# Helix Against Loop: A Minibinder for a PD(D/E)XK Endonuclease Domain Protein

A tryptophan in a loop sits at the heart of this site, and five residues of the starting binder touch it. The target is a PD(D/E)XK endonuclease domain-containing protein from Betaproteobacteria. The binder is an 80-residue minibinder. Everything below, structures and outcomes alike, comes from computed models judged at the interface, not from measurement.

Target sequence: MSSVLKKYKKISYQKLSASMKESYNFQKASAVLADYGFVTNLLPYDWMGADFLAQHLDGDWLKIQLKGRITIDPKYENKEIFIMFEDKKTNCWYLYPHDKLVDYCRKNHPTKAFSAKGFSRGVGTAWIVKWLEAYKIISV

Starting design: SRRARRERAVSVVGQVAESLAKQDLPPEAKRLIAEIQEVVARGASAGNRERLRELLERLAPYLDEENRRMARYLRRRLAQ

Predicted starting complex, target first:
């Protein structure tokens, strides 16, 4: 451990203010994406549903909304939004196209509650675990 | 660094312009967006940043409030 950091107490995420949690999550998400060739740019407000933009070395870019859990929200539909979140139980990060999850739920779980109201869930339900596997970010 | 901040600002302008290009906008707005994309491709020189600020100002009347607010932010960021 760095001698500079020895005088600074390792934080408890749960004790951070809302503003500090947002900055913390953005910094961690940015570090994850950096390993895959992205540079991130935080937006000054939710522009078209995005918290930040991620630009790839190849010129591609993503509109990303950072969440604490797997999420569907009607306000993100048809906006080409990607949801990124960390499962705090496993410390695994996920990045998925919001509308792909919407399409999956409408096809395979046709209750109107999923498609009409949105949802936010922890990663514990069997179909959620199975669906998220394709979108898990492998940490290097 | 000021150079890195300027390059990032121009990059974000390009990303926003690409998003706006997908919207159903009048022909004049589409021409302005295409010109913005061309200037972005030329880089973050002072001349290019000034040109982008002018183009964003001309584009703003065609945009809804959400995107007009973004155009104002980008114009400020390009001035730095």
């Amino acid at each position: 451990m760095s001698s500079v950091l020895k005088k600074y107490k390792k934080i408890s995420y749960q004790k951070l203010s809302a503003s500090m949690k947002e900055s913390y999550n953005f910094q961690k998400a940015s570090a994850v994406l950096a390993d895959y060739g992205f540079v991130t740019n935080l937006l000054p407000y939710d522009w078209m549903g995005a918290d930040f933009l991620a630009q790839h070395l190849d010129g591609d870019w993503l509109k990303i909304q950072l969440k604490g859990r797997i999420t569907i929200d009607p306000k993100y539909e048809n906006k080409e939004i990607f949801i990124m979140f960390e499962d705090k139980k496993t410390n695994c990060w996920y990045l998925y196209p919001h509308d792909k999850l919407v399409d999956y739920c409408r096809k395979n779980h046709p209750t109107k509650a999923f498609s009409a109201k949105g949802f936010s869930r922890g990663v514990g339900t069997a179909w959620i675990v199975k669906w998220l596997e394709a979108y898990k970010i492998i940490s290097v | 660094s000021r150079r890195a901040r300027r390059e990032r600002a121009v990059s974000v302008v390009g990303q926003v312009a690409e998003s706006l290009a997908k919207q159903d906008l009048p022909p004049e707005a589409k021409r302005l967006i295409a010109e913005i994309q061309e200037v972005v491709a030329r880089g973050a020189s002072a001349g290019n940043r000034e040109r982008l600020r002018e183009l964003l100002e001309r584009l703003a009347p065609y945009l809804d409030e959400e995107n007009r607010r973004m155009a104002r932010y980008l114009r400020r960021r390009l001035a730095q």

That tryptophan is the target's W47. Around it lie loop residues L43, P44, Y45, D46 and M48, with strand residues N41, L42, L53, Q55, W61 and K63 alongside and E80 in another loop. The binder meets them with two helices. Helix 1 supplies S11, V12, Q15, V16, E18, S19 and K22; helix 4 supplies E66, N67, R69, M70, Y73 and R77. Each variant below is compared with the working design, the best found so far.

## R53->E

On helix 3, a positive side chain becomes a negative one. Does the charge reversal matter?

Result: Predicted affinity is essentially unchanged, and the working design stays as it was. Neither R53 nor E53 makes a steady contact with the target. The likely reason is distance: a charge this far from the site has little to act on.

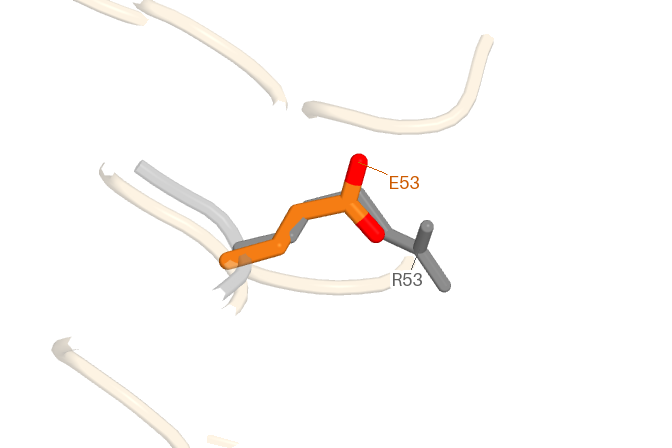
Close-up of R53->E, with the old side chain in gray and the new one in orange; no target residue (blue) is close enough to be drawn. Here and below, any dashes link polar atoms that lie close in one sampled model; the text follows the consensus of the predictions, so the two can differ.

## R69->I

On helix 4, a long, charged arginine gives way to a compact, greasy isoleucine. Is that a good trade?

Result: The variant is expected to be a weaker binder, so R69 is kept. In the working design R69 lies against the target's Y45. The model can't place I69 reliably, so its contacts are unknown. The loss may reflect the missing positive charge, which can sit favorably beside an aromatic ring.

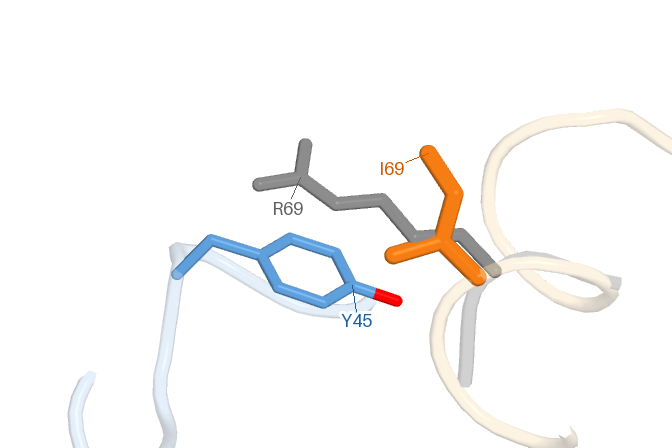
Close-up of R69->I beside the target's Y45.

## E66->W

Also on helix 4, a glutamate is replaced by the largest side chain available. Can the site take it?

Result: This mutation is computed to be highly unfavorable and isn't carried forward. E66 does several jobs: its backbone hydrogen-bonds to Y45, its side chain hydrogen-bonds to the backbone of M48, and it rests against W47 and M48. The predicted position of W66 is too uncertain to read. Tryptophan is bulky and has no negative charge, so it probably can't fill the same role.

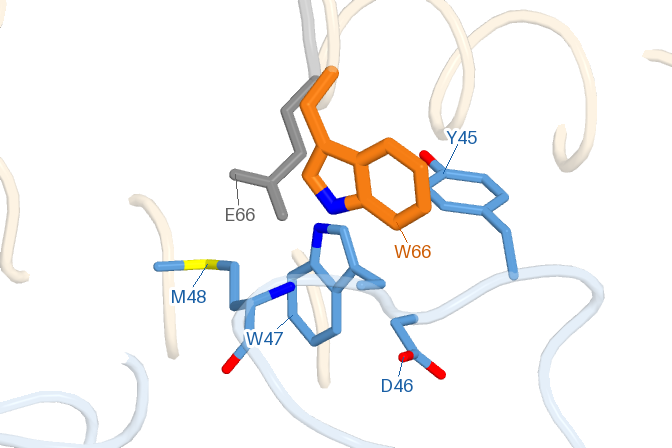
Close-up of E66->W, laid onto the earlier design's pose, with the target's Y45, D46, W47 and M48.

## E66->D

Now the acid stays but loses one carbon of length. Is the shorter version good enough?

Result: Predicted binding holds level, and E66 remains in the working design. D66 keeps the backbone hydrogen bond to Y45, but the side-chain bond to M48 and the contacts with W47 and M48 are no longer seen. The contacts alone don't explain why losing them costs so little. Retaining a small, negative side chain may help.

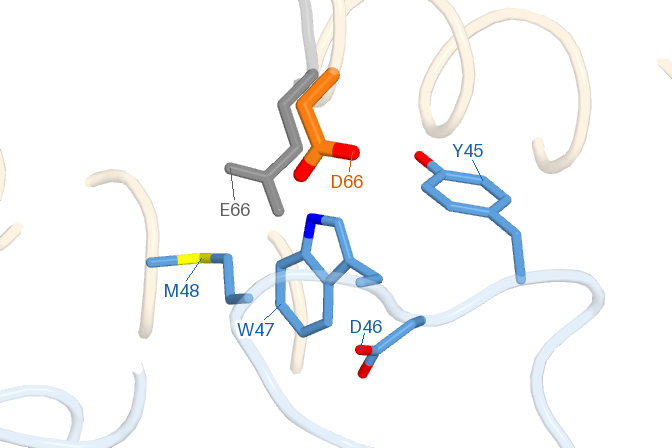
Close-up of E66->D with the target's Y45, D46, W47 and M48.

## Y73->E

Further along helix 4, an aromatic ring is exchanged for a negative charge. What follows?

Result: The mutation is predicted to diminish binding, and Y73 stays. Y73 rests on the target's P44, while E73 has no dependable modelled position. An aromatic ring suits a proline surface; a charged carboxylate probably suits it less.

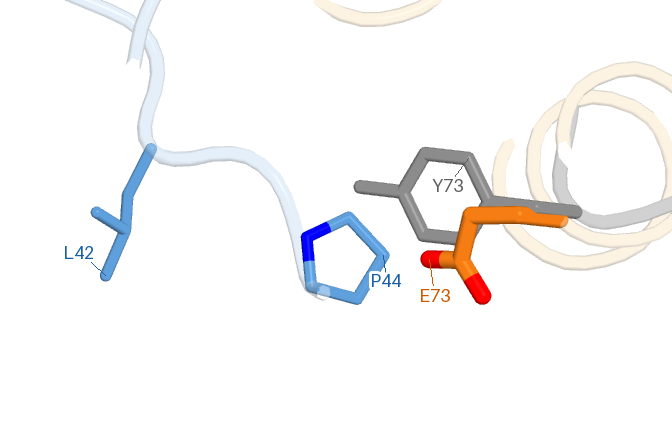
Close-up of Y73->E with the target's L42 and P44.

## M70->R

M70 is on the face of helix 4 that meets the loop. Could a long, positive side chain stand in for it?

Result: Predicted affinity decreases sharply, and the mutation is dropped. M70 lies against both Y45 and W47, and its backbone hydrogen-bonds to Y45. With R70 the model gives no trustworthy placement. A likely cause is that a charge is poorly matched to a spot lined by two aromatic residues.

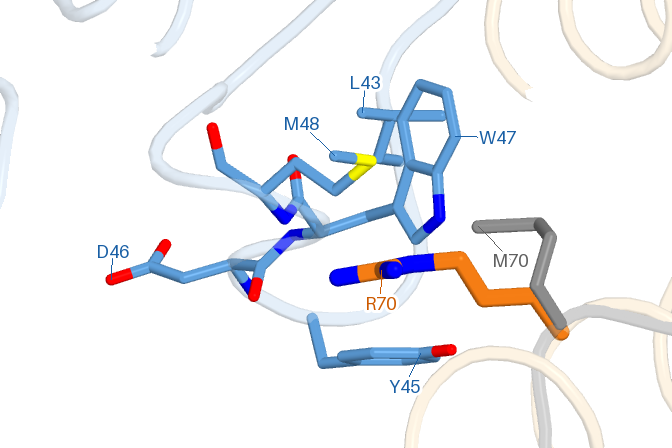
Close-up of M70->R, laid onto the earlier design's pose, with the target's L43, Y45, D46, W47 and M48.

## V16->W

On helix 1, a small valine becomes a tryptophan. Does more aromatic surface help here?

Result: Far from it: the variant is expected to be a much weaker binder, and V16 is retained. V16 sits against the target's W47. W16 can't be positioned with confidence, so no replacement contact can be claimed. The space beside W47 is probably too tight for so large a ring system.

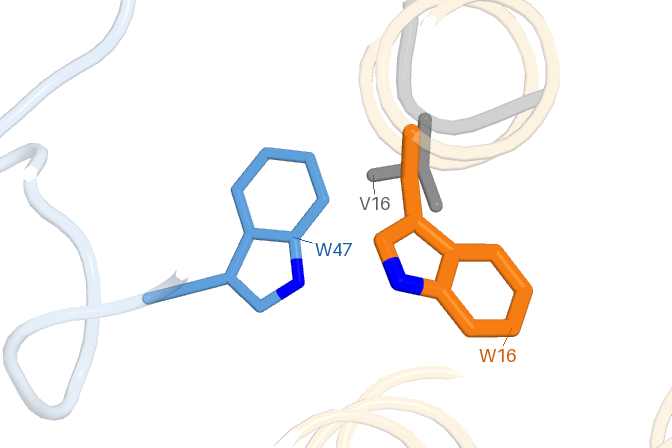
Close-up of V16->W with the target's W47.

## M70->A

Back at position 70, the new side chain is nonpolar but tiny. Is being greasy enough?

Result: No; predicted affinity is far lower, and M70 is kept again. The methionine's contacts with Y45 and W47 are the ones at stake, and A70 has no reliable predicted pose. Alanine is too short to cover the same surface, which suggests that size matters here as well as polarity.

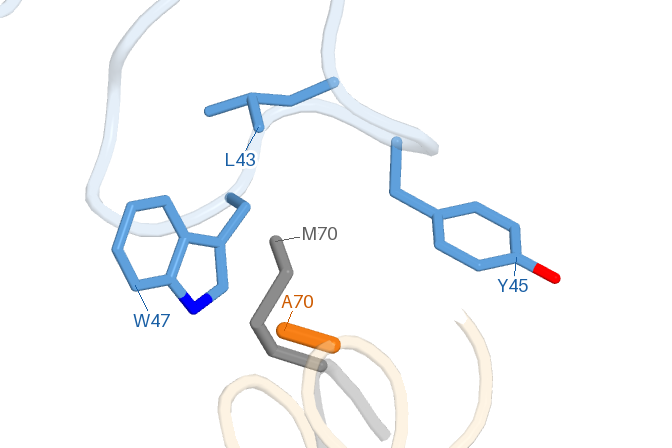
Close-up of M70->A with the target's L43, Y45 and W47.

## Q15->M

Q15 is in the middle of helix 1. What if its polar end is swapped for a flexible, nonpolar one of similar length?

Result: The mutation is predicted to boost binding, and M15 joins the working design. Q15 touches L53 and W61 and hydrogen-bonds to Q55. M15 gives up that bond but still touches L53 and W61, and now lies against Q55 too. Nonpolar contact with leucine and tryptophan probably outweighs the lost hydrogen bond.

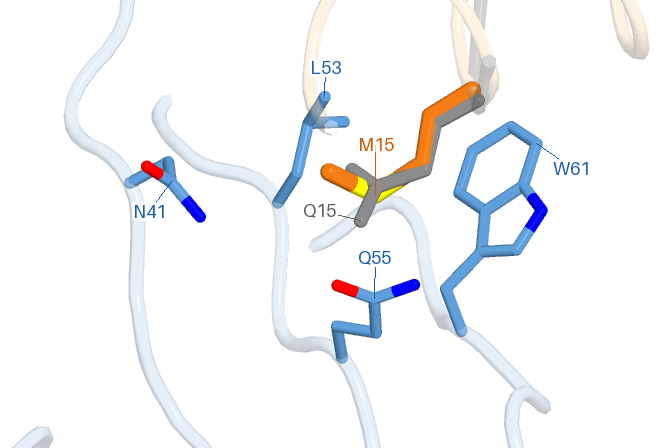
Close-up of Q15->M with the target's N41, L53, Q55 and W61.

## E66->Y

Position 66 receives another aromatic, this one with a hydroxyl group. Does the polar tip rescue it?

Result: The variant is computed to be strongly unfavorable, so E66 stays. The glutamate's links to Y45, W47 and M48 can't be confirmed for Y66, whose placement is unclear. As with tryptophan, a bulky ring without the negative charge seems a poor substitute.

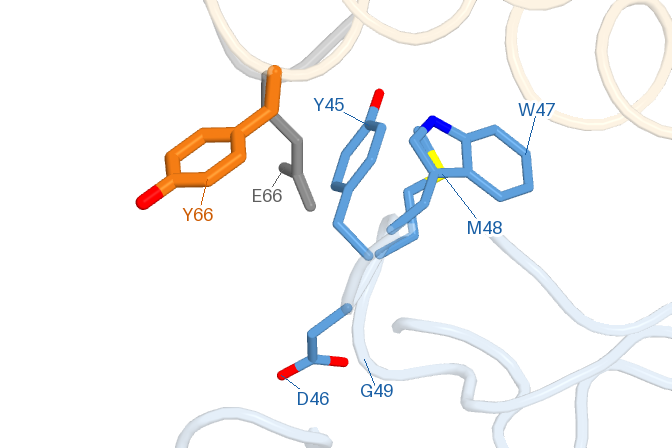
Close-up of E66->Y with the target's Y45, D46, W47, M48 and G49.

## Y73->E, now alongside M15

The same mutation returns on the updated working design. Does the new neighbor on helix 1 change the answer?

Result: It doesn't; predicted affinity is again lower, and Y73 is kept. The tyrosine's contact with P44 is as before, and E73 still lacks a confident position. The repeat supports the same inference, that a ring fits this proline better than a charge.

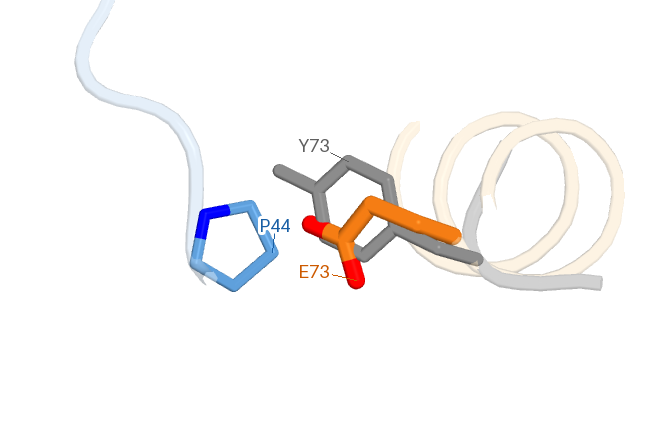
Close-up of Y73->E in the M15 background, with the target's P44.

## M15->W

If a nonpolar side chain is at home at position 15, is a much bigger one better still?

Result: Predicted binding drops steeply, and M15 remains. M15 touches L53, Q55 and W61; the model finds no settled pose for W15. Tryptophan is nonpolar too, so bulk and rigidity are the likelier problem.

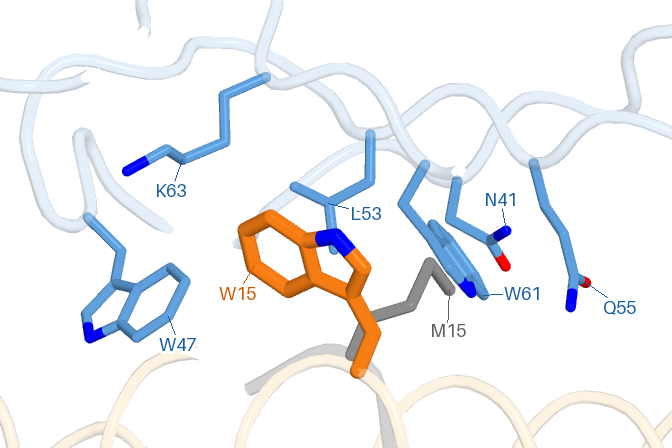
Close-up of M15->W with the target's N41, W47, L53, Q55, W61 and K63.

## R8->Y

Near the start of helix 1, an arginine at the edge of the site becomes a tyrosine. Can it win new contact?

Result: It does, yet the variant is expected to be a weaker binder, and R8 stays. R8 only grazes the target's N41, whereas Y8 rests against V39. The contacts don't explain the loss.

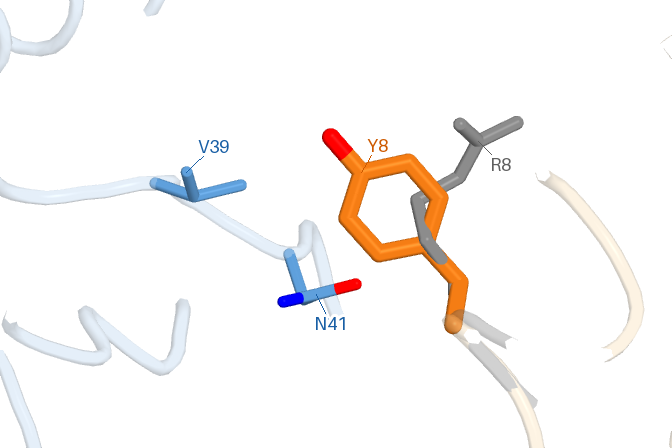
Close-up of R8->Y with the target's V39 and N41.

## R69->E

Position 69 now has its charge reversed. Does the contact with Y45 survive, and does that suffice?

Result: The contact survives, but predicted affinity decreases, so R69 is kept. Both R69 and E69 lie against Y45, so touching the ring isn't enough. Loss of the positive charge is a plausible reason, and it fits the isoleucine variant too.

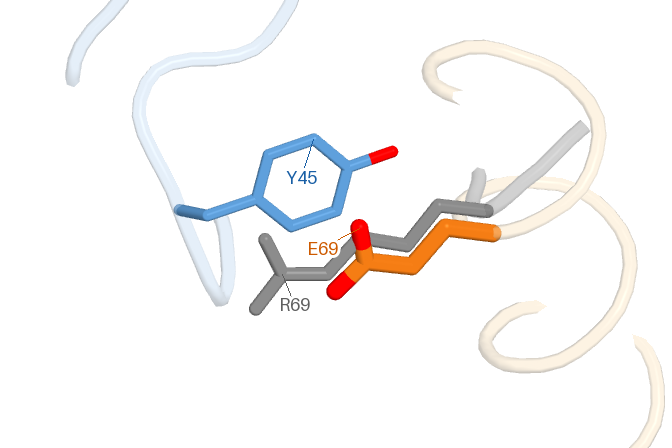
Close-up of R69->E with the target's Y45.

## S19->T

On helix 1, serine gains a single methyl group. Can so small a change register?

Result: It can: the mutation is computed to be favorable, and T19 enters the working design. Serine and threonine both rest against W47. The added methyl probably gives a little more nonpolar surface beside the ring.

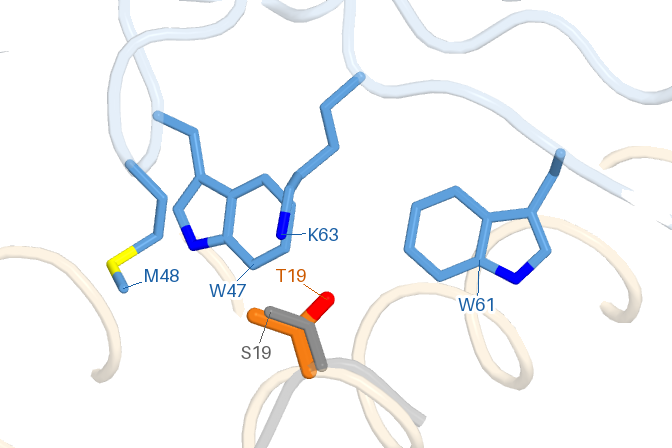
Close-up of S19->T with the target's W47, M48, W61 and K63.

## Q23->L

In the loop just after helix 1, a polar side chain becomes a nonpolar one. Does it matter at the rim?

Result: The variant is expected to be a stronger binder, and L23 is carried forward. Both Q23 and L23 make only marginal contact with M48, so the contacts don't account for the gain. A nonpolar side chain near a methionine is at least chemically reasonable.

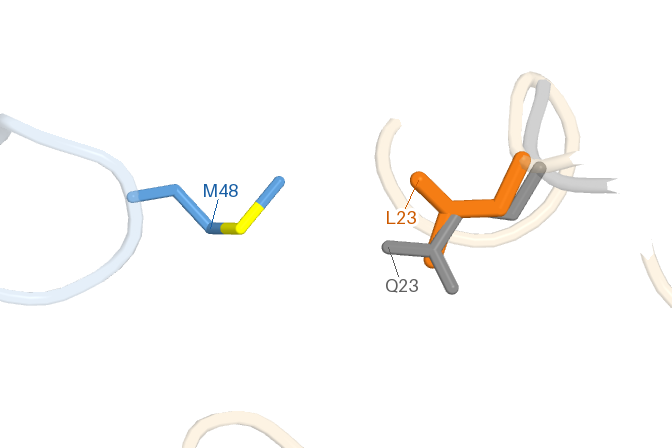
Close-up of Q23->L with the target's M48.

## The final design

The best design carries Q15->M, S19->T and Q23->L. Its predicted affinity is far higher than the starting design's, and its modelled interface is confident.

Final design: SRRARRERAVSVVGMVAETLAKLDLPPEAKRLIAEIQEVVARGASAGNRERLRELLERLAPYLDEENRRMARYLRRRLAQ

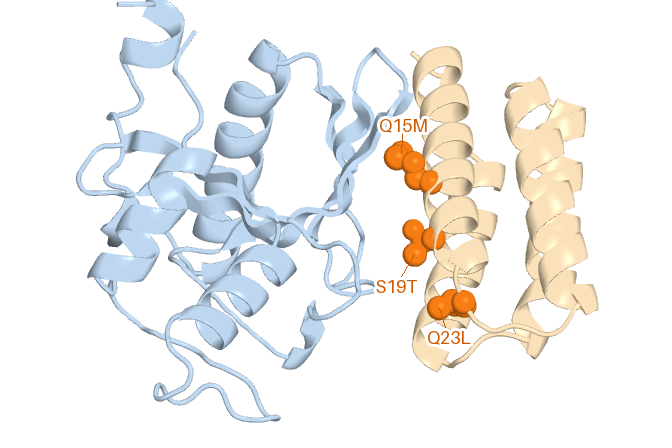
The whole final complex, target in pale blue and binder in pale orange, with the side chains that differ from the start as orange spheres.

## What this target wants from a binder

The predictions favor two helices closing around W47 and its neighbors. On helix 1, position 15 favors a slim, flexible nonpolar side chain against L53 and W61: methionine beats glutamine, while tryptophan fails. Position 16 favors something small like valine, and position 19 prefers threonine to serine, both against W47.

On helix 4, position 66 favors a short acid, with glutamate and aspartate about equal and large aromatics strongly disfavored. Position 70 calls for methionine's length and nonpolar character beside Y45 and W47; neither arginine nor alanine will do. Position 69 favors arginine next to Y45, and position 73 favors tyrosine over glutamate on P44.

At the edges the lessons are less certain. Leucine is preferred at 23 and arginine at 8, though the contacts explain neither. Position 53, away from the target, tolerates a charge reversal. Above all, avoid forcing tryptophan into the helix positions that face this site, and don't assume that a new or retained contact means stronger predicted binding.